# Reading an antibody interface on ubiquitinyl hydrolase 1

A phenylalanine projects from a helix of the target, ubiquitinyl hydrolase 1 from a viral metagenome, and both chains of the starting antibody Fv gather around its ring. Every structure here is a computer model, and every outcome is a prediction drawn from those models rather than a measurement.

Target sequence: MSCLFNSLSHFIPENSFVLRQKICDYLLENKPIIDGLDTAFVLSMEQPNYIQQMRSTNTWGGGIEIQCACNLWELRVLVRNDRDHGRIIEFIPLSGKVSKTIRLYWTGGHYEPIRESHLEI

Starting antibody: VH: EVQLLESGGGLVQPGGSLRLSCAASGFTFSKYPMSWVRQAPGKGLEWVSSIGPFDDLTYYADSVKGRFTISRDNSKNTLYLQMNSLRAEDTAVYYCARLPIPSLDFYPGEPVWGQGTTVTVSS VL: QAVLTQPASLSASPGASASLTCTLRSGINVGPRHIYWYQQKPGSPPQYLLRYFSDSYKQQGSGVPSRFSGSKDASANAGILLISGLQSEDEADYYCMIWQGSAEVFGGGTKLTVL

The two are predicted to dock like this:
């Protein structure tokens, strides 16, 4: 399921498959998603062979992949959860350096991009 | 309502064994990594052991490696700590906790602690 | 050298503010880390207060009053728990925690007295 990666491709100049592979490469190099926390430890707590499975377009992307995208592309990502009264979850780069803020929403089944013309106040 | 309820503490001689249990309710237990954290009388918090939600991946503090075994039964929503070769310095209140790993898919869940169960190792 | 160092005690007056520090050991930078804070009252288990990475990346614990907040002092290599508008029920032990690999690492705790 590529809906997260399709959503990210609206903001990052890569197709969704390439985005997925770059994020998986980031994880394979044991790059941090949360500093001080061993990424291999975190992935082992999710499922066996996490990275290998995530390379498949049949695998759902989630918060780990959003955090990777934040770190790789210096993104602040705001996710609105439509199934939780529109609550916002914020992801930021570990470096703290933000080049761009993007908005997604979670509809209970997939991710969709929120472009600036569709922002709610 | 998320609840964790420890049991199985007591008085035991050095070299003895004890098994702690932690009953979980109010959340999907099988999805969460869990830990044991202890507190000796008048002292601070000390991490003891952690276990993943599946595959029985386990981690131990150096002070308990080889003596303690963490386990879980997801069909009973129960976490365990088997403590062998107990020493006086193992005397503490033992807390069951749901781990605060923020990587669990925007995980809105927060760390939750049980009431604690007291282990006293004394001759 | 301890990984996290907290002052053993701190006193402050009702209605004032208390600033509790959690200093990381040389070689472990506070900037790229979440700092977790827990409150423990006598005879009770610890309770989660909040975690702080940055003003844009933080979480308040469920039911924790907004007068509790986190910050960092990069020059001191420290996490900070600020408690404003102190109330008598804020008298407790306060622990900070960081992840180190697969281990939860706690500070020694600060006893806050409100008098």
């Amino acid at each position: 399921m590529s809906c997260l990666f399709n959503s990210l491709s609206h903001f990052i100049p890569e197709n969704s498959f390439v985005l997925r592979q770059k994020i998986c490469d980031y994880l394979l190099e044991n790059k941090p998603i949360i500093d001080g926390l061993d990424t291999a430890f975190v992935l082992s707590m999710e499922q066996p062979n996490y990275i290998q499975q995530m390379r498949s377009t049949n695998t759902w992307g989630g918060g780990i992949e959003i955090q990777c995208a934040c770190n790789l592309w210096e993104l602040r990502v705001l996710v609105r959860n439509d199934r939780d009264h529109g609550r916002i979850i914020e992801f930021i780069p570990l470096s703290g350096k933000v080049s761009k803020t993007i908005r997604l929403y979670w509809t209970g089944g997939h991710y969709e991009p929120i472009r600036e013309s569709h922002l709610e106040i | 309502e998320v609840q964790l309820l420890e049991s199985g503490g007591g008085l035991v001689q050095p070299g003895g064994s004890l098994r702690l249990s932690c009953a979980a309710s109010g959340f999907t237990f099988s999805k969460y990594p869990m830990s044991w954290v202890r507190q000796a009388p008048g002292k601070g918090l000390e991490w003891v052991s952690s276990i993943g939600p599946f595959d029985d991946l386990t981690y131990y503090a150096d002070s308990v490696k080889g003596r303690f075994t963490i386990s879980r039964d997801n069909s009973k929503n129960t976490l365990y700590l088997q403590m062998n070769s107990l020493r006086a310095e193992d005397t503490a209140v033992y807390y069951c906790a749901r781990l605060p790993i923020p990587s669990l898919d925007f995980y809105p869940g927060e760390p939750v602690w049980g009431q604690g169960t007291t282990v006293t190792v004394s001759s | 050298q301890a990984v996290l160092t907290q002052p053993a005690s701190l006193s402050a007056s009702p209605g004032a503010s208390a600033s509790l520090t959690c200093t990381l050991r040389s070689g472990i930078n506070v900037g790229p880390r979440h700092i977790y804070w827990y409150q423990q009252k006598p005879g009770s288990p610890p309770q989660y207060l909040l975690r702080y990475f940055s003003d844009s990346y933080k979480q308040q614990g469920s039911g924790v009053p907004s007068r509790f907040s986190g910050s960092k002092d990069a020059s001191a290599n420290a996490g900070i728990l600020l408690i404003s508008g102190l109330q008598s029920e804020d008298e407790a032990d306060y622990y900070c925690m960081i992840w180190q690999g697969s281990a939860e690492v706690f500070g020694g705790g600060t006893k806050l007295t409100v008098l």

Residues are numbered sequentially along each chain, not by an antibody convention. The phenylalanine is target Phe41, which shares its helix with Ser44 and Met45. The site also includes the target loop from Ile34 to Asp38, a second helix around Ile64, and a strand from Arg87 to Phe91. Each variant makes one substitution in the baseline, the best design so far, and is compared with it.

## The strand, the Phe41 helix and the adjoining loop

Light-chain Tyr57 to Asp, in CDR-L2, leaves predicted binding about the same. Both residues only graze target Glu90, so exchanging an aromatic ring for a short acid appears to alter little in this setting. The starting design remains the baseline.

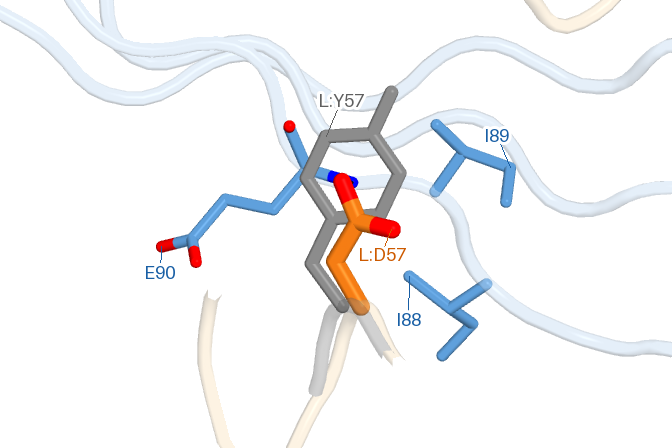
Light-chain Tyr57 to Asp near target Ile88, Ile89 and Glu90, with the old binder laid onto the new pose, the old side chain gray, the new one orange and target residues blue. Dashes in these pictures mark polar contacts in a single prediction; the description keeps to bonds found in a majority of the models.

Heavy-chain Pro53 to Leu, in CDR-H2, is predicted to destabilize the complex severely. The proline rests against target Met45, whereas the leucine variant cannot be placed reliably on the target. Leucine ordinarily suits methionine, so the likely problem is its extra length or the loss of proline's hold on the backbone. Proline stays.

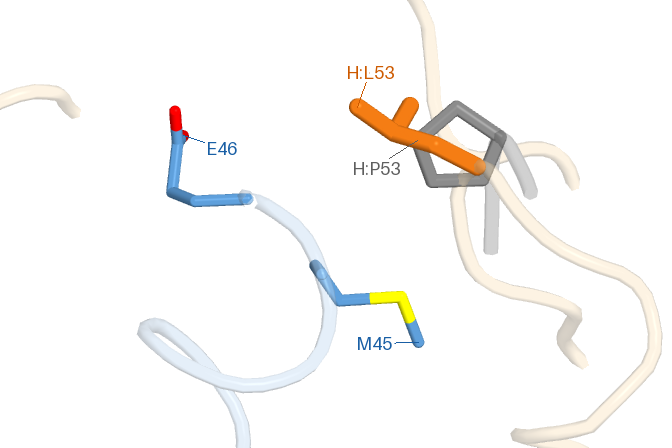
Heavy-chain Pro53 to Leu, laid onto the earlier pose beside target Met45 and Glu46.

Light-chain Gln100 to Asp, in CDR-L3, brings a large predicted loss. Glutamine lightly brushes target Gly36, and with aspartate no dependable binding arrangement emerges. The target loop already carries Asp35 and Asp38, which may repel another negative charge. The baseline keeps glutamine.

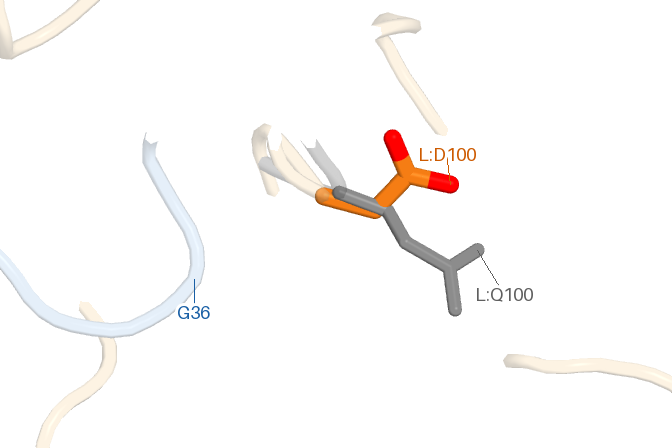
Light-chain Gln100 to Asp, laid onto the earlier pose near target Gly36.

## CDR-H3 and the hydrophobic patch

Heavy-chain Ser103 to Ile, in CDR-H3, is predicted to stabilize the complex. The small, polar serine scarcely reaches target Ile34, Val42 and Ile64. Isoleucine settles against target Ile34, Gly63, Ile64 and Gln67, plausibly burying a largely nonpolar surface that serine leaves poorly covered.

Contacts also appear elsewhere: heavy-chain Pro102 meets target Leu37, heavy-chain Leu104 meets target Glu46, and light-chain Ser56 forms a backbone-to-backbone hydrogen bond with target Glu90. This variant becomes the baseline.

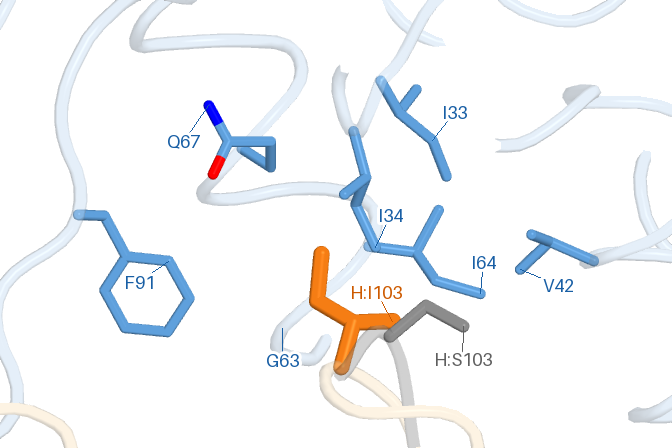
Heavy-chain Ser103 to Ile among target Ile34, Val42, Gly63, Ile64 and Gln67.

For heavy-chain Pro102 to Leu, next door in CDR-H3, the predicted effect is strongly negative. Proline lies against target Leu37, but the leucine variant has no well-defined bound position. Because proline's ring restricts backbone rotation, it may set the loop shape that presents the neighbouring isoleucines to the target. The substitution is dropped.

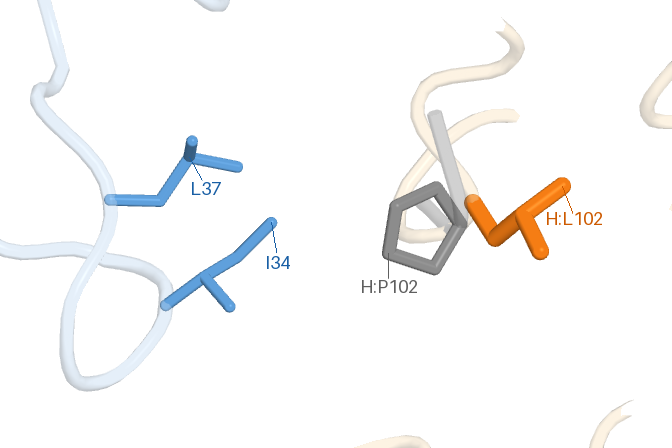
Heavy-chain Pro102 to Leu beside target Ile34 and Leu37.

## CDR-L2 and CDR-H2

Light-chain Phe53 to Tyr, in CDR-L2, has an essentially neutral predicted effect. In this baseline the phenylalanine makes no consistent target contact. Tyrosine just reaches target Ile92, while heavy-chain Phe106 loses its contact with target Gly63. The added hydroxyl seems to find room but no useful partner, and phenylalanine is retained.

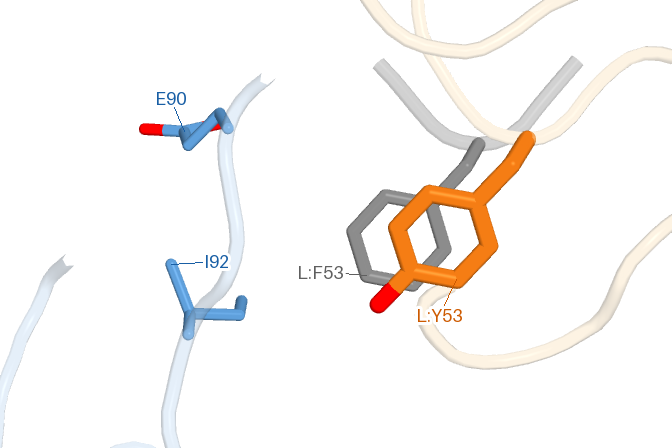
Light-chain Phe53 to Tyr near target Glu90 and Ile92.

With heavy-chain Gly52 to Asp, in CDR-H2, the antibody is expected to be a much weaker binder. Glycine sits just within reach of target Ser44 and Met45, and the aspartate variant yields no trustworthy model of the complex. There may be too little space for a charged side chain here, or the loop may need glycine's backbone freedom. The baseline is unchanged.

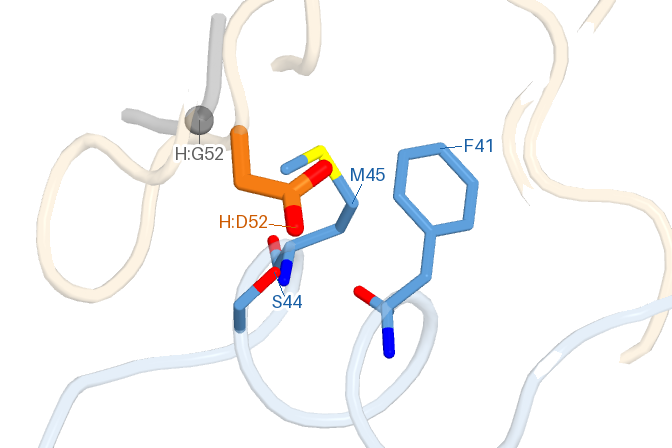
Heavy-chain Gly52 to Asp, laid onto the earlier pose beside target Phe41, Ser44 and Met45.

## CDR-L3 and the Gly36 loop

Light-chain Trp99 to Tyr, in CDR-L3, gives a large predicted loss. Tryptophan spans target Leu37 and Phe41, whereas tyrosine leaves the antibody's placement uncertain. Both are aromatic, but tyrosine's smaller ring probably cannot cover the same hydrophobic surface. Tryptophan stays.

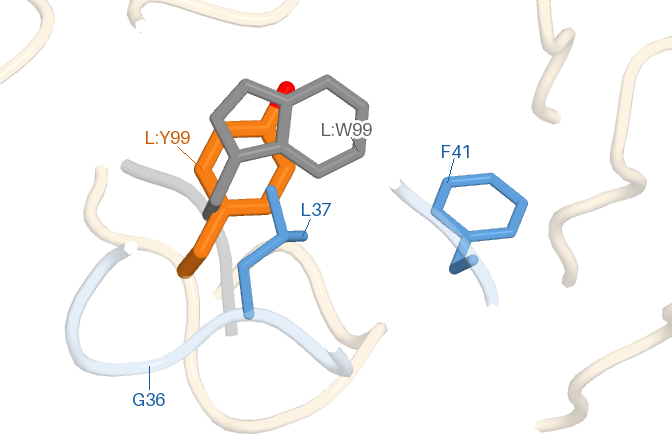
Light-chain Trp99 to Tyr beside target Gly36, Leu37 and Phe41.

Light-chain Gly101 to Ser, also in CDR-L3, is predicted to bind about as well as the baseline. The glycine backbone hydrogen-bonds to the backbones of target Gly36 and Asp38. Serine keeps only the link to Gly36, and the antibody shifts on the target.

In the shifted pose, heavy-chain Pro33 and Pro53 meet target Phe41 and Ser44 respectively, and light-chain Pro32 meets target Leu94. Meanwhile, heavy-chain Phe54 leaves target Gln47 and Pro48, and heavy-chain Tyr59 loses its hydrogen bond to target Ser44. These changes appear to cancel, and serine is not carried forward.

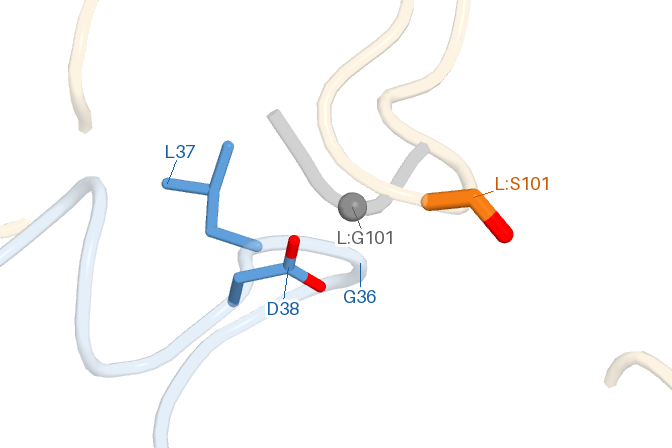
Light-chain Gly101 to Ser alongside target Gly36, Leu37 and Asp38.

Light-chain Gln100 to Asp, now in the baseline carrying heavy-chain Ile103, is again predicted to destabilize the complex greatly. Here the glutamine backbone hydrogen-bonds to the backbone of target Gly36, while the aspartate variant again lacks a reliable pose. Aspartate could in principle make the same bond, so its charge or its influence on loop shape is the likelier cause. Glutamine remains.

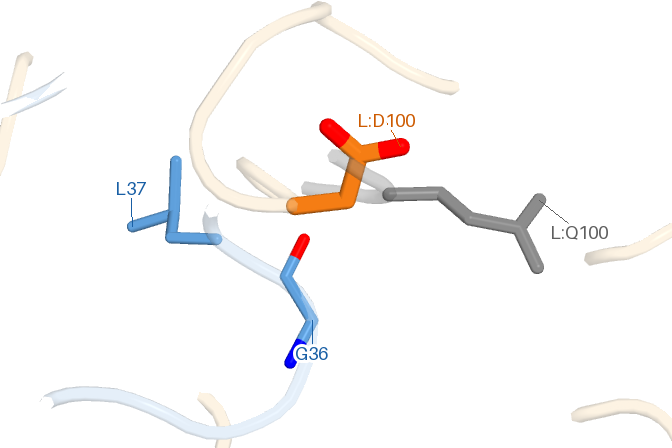
Light-chain Gln100 to Asp, laid onto the earlier pose near target Gly36 and Leu37.

## The surroundings of target Phe41

Heavy-chain Leu99 to Ile, at the base of CDR-H3, produces a predicted gain. Leucine only skims target Phe41 and Met45, and isoleucine has no persistent target contact. Elsewhere, heavy-chain Phe106 gains packing with target Tyr111, as does light-chain Tyr57 with target Glu90. Heavy-chain Phe54, Ile101 and Pro102 lose contact with target Pro48, Met45 and Leu37 respectively.

These contacts do not clearly explain the gain, although branching closer to the backbone might reposition the loop. The variant becomes the baseline, carrying heavy-chain Ile99 and Ile103.

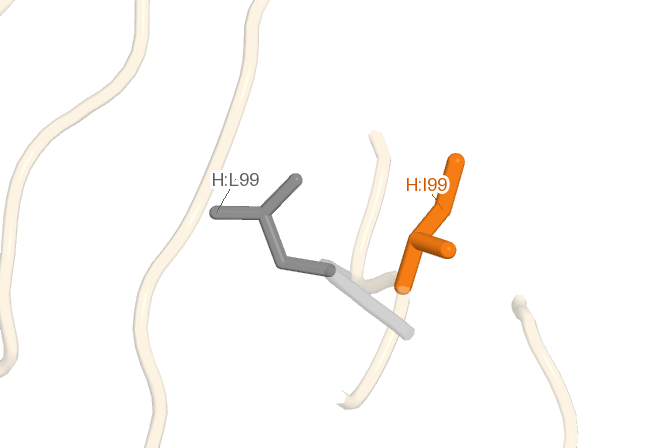
Heavy-chain Leu99 to Ile, with the old binder laid onto the new pose and no target residue close enough to draw.

Light-chain Trp99 to Tyr, repeated on this baseline, has a strongly negative predicted effect. Tryptophan touches both target Leu37 and Phe41, while tyrosine holds only Leu37. This suggests that reaching Phe41 is an important job of the larger ring, consistent with the earlier result at this position. The baseline keeps tryptophan.

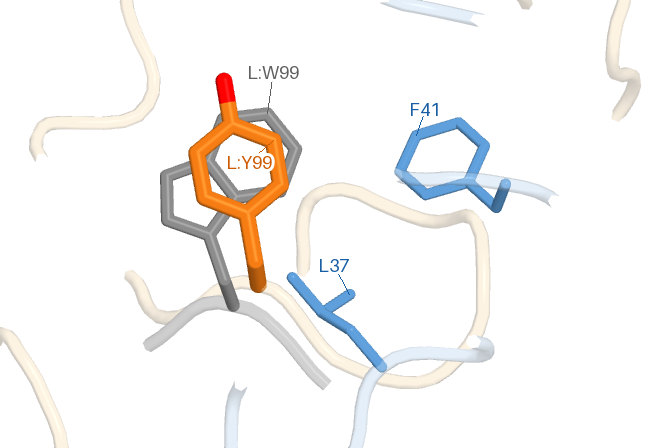
Light-chain Trp99 to Tyr beside target Leu37 and Phe41.

## The light chain at target Glu90 and Asp35

With light-chain Tyr57 to Asp, now alongside both heavy-chain substitutions, the antibody is expected to be a much stronger binder. Tyrosine lies against target Ile89 and Glu90. Aspartate keeps those contacts, adds target Ile88 and hydrogen-bonds to the Glu90 backbone. A short carboxylate is well suited to accepting a bond from a strand's backbone amide, which may explain why an acid fits beside another acidic residue.

Heavy-chain Leu104 also trades target Met45 for Val42, heavy-chain Pro108 reaches target Arg83, and light-chain Gln59 reaches target Arg87. Light-chain Trp99 loses its contact with target Leu37.

The same substitution is neutral in the starting design, so the heavy-chain changes may bring CDR-L2 within reach of the strand, though no variant separates their roles in this. Light-chain Asp57 joins the baseline.

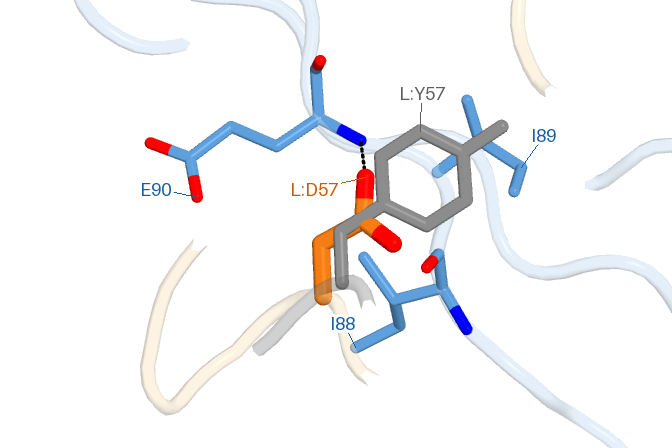
Light-chain Tyr57 to Asp beside target Ile88, Ile89 and Glu90.

Light-chain Arg33 to Tyr, in CDR-L1, results in a predicted loss. Arginine forms a salt bridge with target Asp35, while tyrosine instead leans on target Gly36. Light-chain Arg51 also ends up near target Arg87, bringing positive charges together. The lost attraction and possible repulsion probably outweigh the new packing, and arginine is kept.

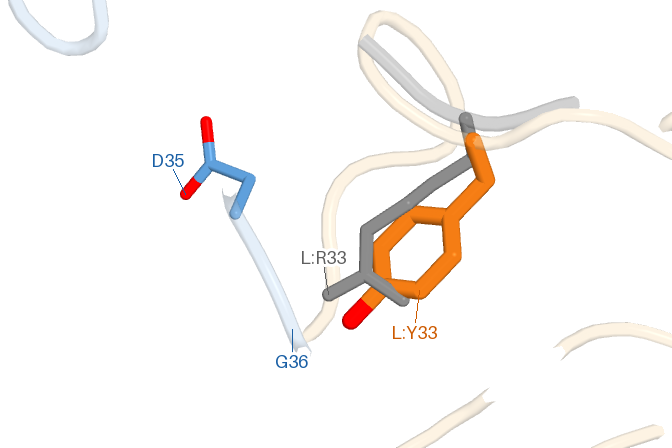
Light-chain Arg33 to Tyr near target Asp35 and Gly36.

## The whole interface

The best design overall combines heavy-chain Ser103 to Ile, heavy-chain Leu99 to Ile and light-chain Tyr57 to Asp. It is expected to be a much stronger binder than the starting antibody, and its interface is modelled with confidence.

Final antibody: VH: EVQLLESGGGLVQPGGSLRLSCAASGFTFSKYPMSWVRQAPGKGLEWVSSIGPFDDLTYYADSVKGRFTISRDNSKNTLYLQMNSLRAEDTAVYYCARIPIPILDFYPGEPVWGQGTTVTVSS VL: QAVLTQPASLSASPGASASLTCTLRSGINVGPRHIYWYQQKPGSPPQYLLRYFSDSDKQQGSGVPSRFSGSKDASANAGILLISGLQSEDEADYYCMIWQGSAEVFGGGTKLTVL

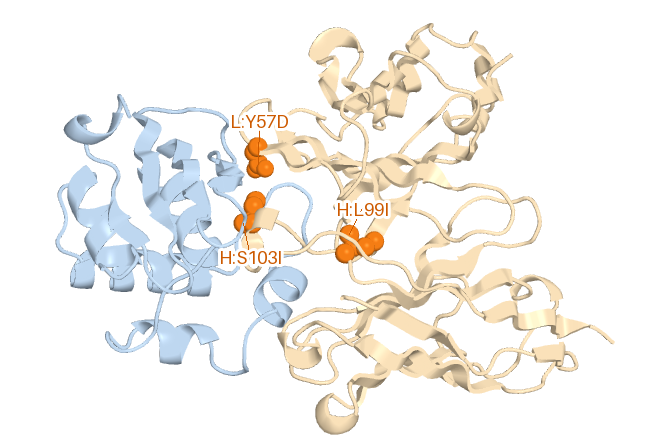
The final complex, with the target pale blue, the binder pale orange and the side chains that differ from the start as orange spheres.

The predictions favor broad hydrophobic cover over the target's helices. Target Phe41 is surrounded by heavy-chain Tyr59 and Ile101 and light-chain Trp99 and Ser102, while target Met45 meets heavy-chain Pro33 and Pro53. Heavy-chain position 103 prefers nonpolar isoleucine to serine, and in the final model it contacts target Ile34, Ile89 and Phe91, with heavy-chain Leu104 and Phe106 extending the patch. Isoleucine is also favored at heavy-chain position 99, apparently indirectly.

Around that core, the models favor well-placed polar groups on the light chain: Arg33 opposite target Asp35, the Gly101 backbone along target Gly36 and Asp38, and, with both heavy-chain substitutions present, Asp57 at the backbone of target Glu90. They argue against leucine in place of heavy-chain Pro53 or Pro102, aspartate at heavy-chain Gly52 or light-chain Gln100, and tyrosine in place of either the large ring of light-chain Trp99 or the positive charge of light-chain Arg33.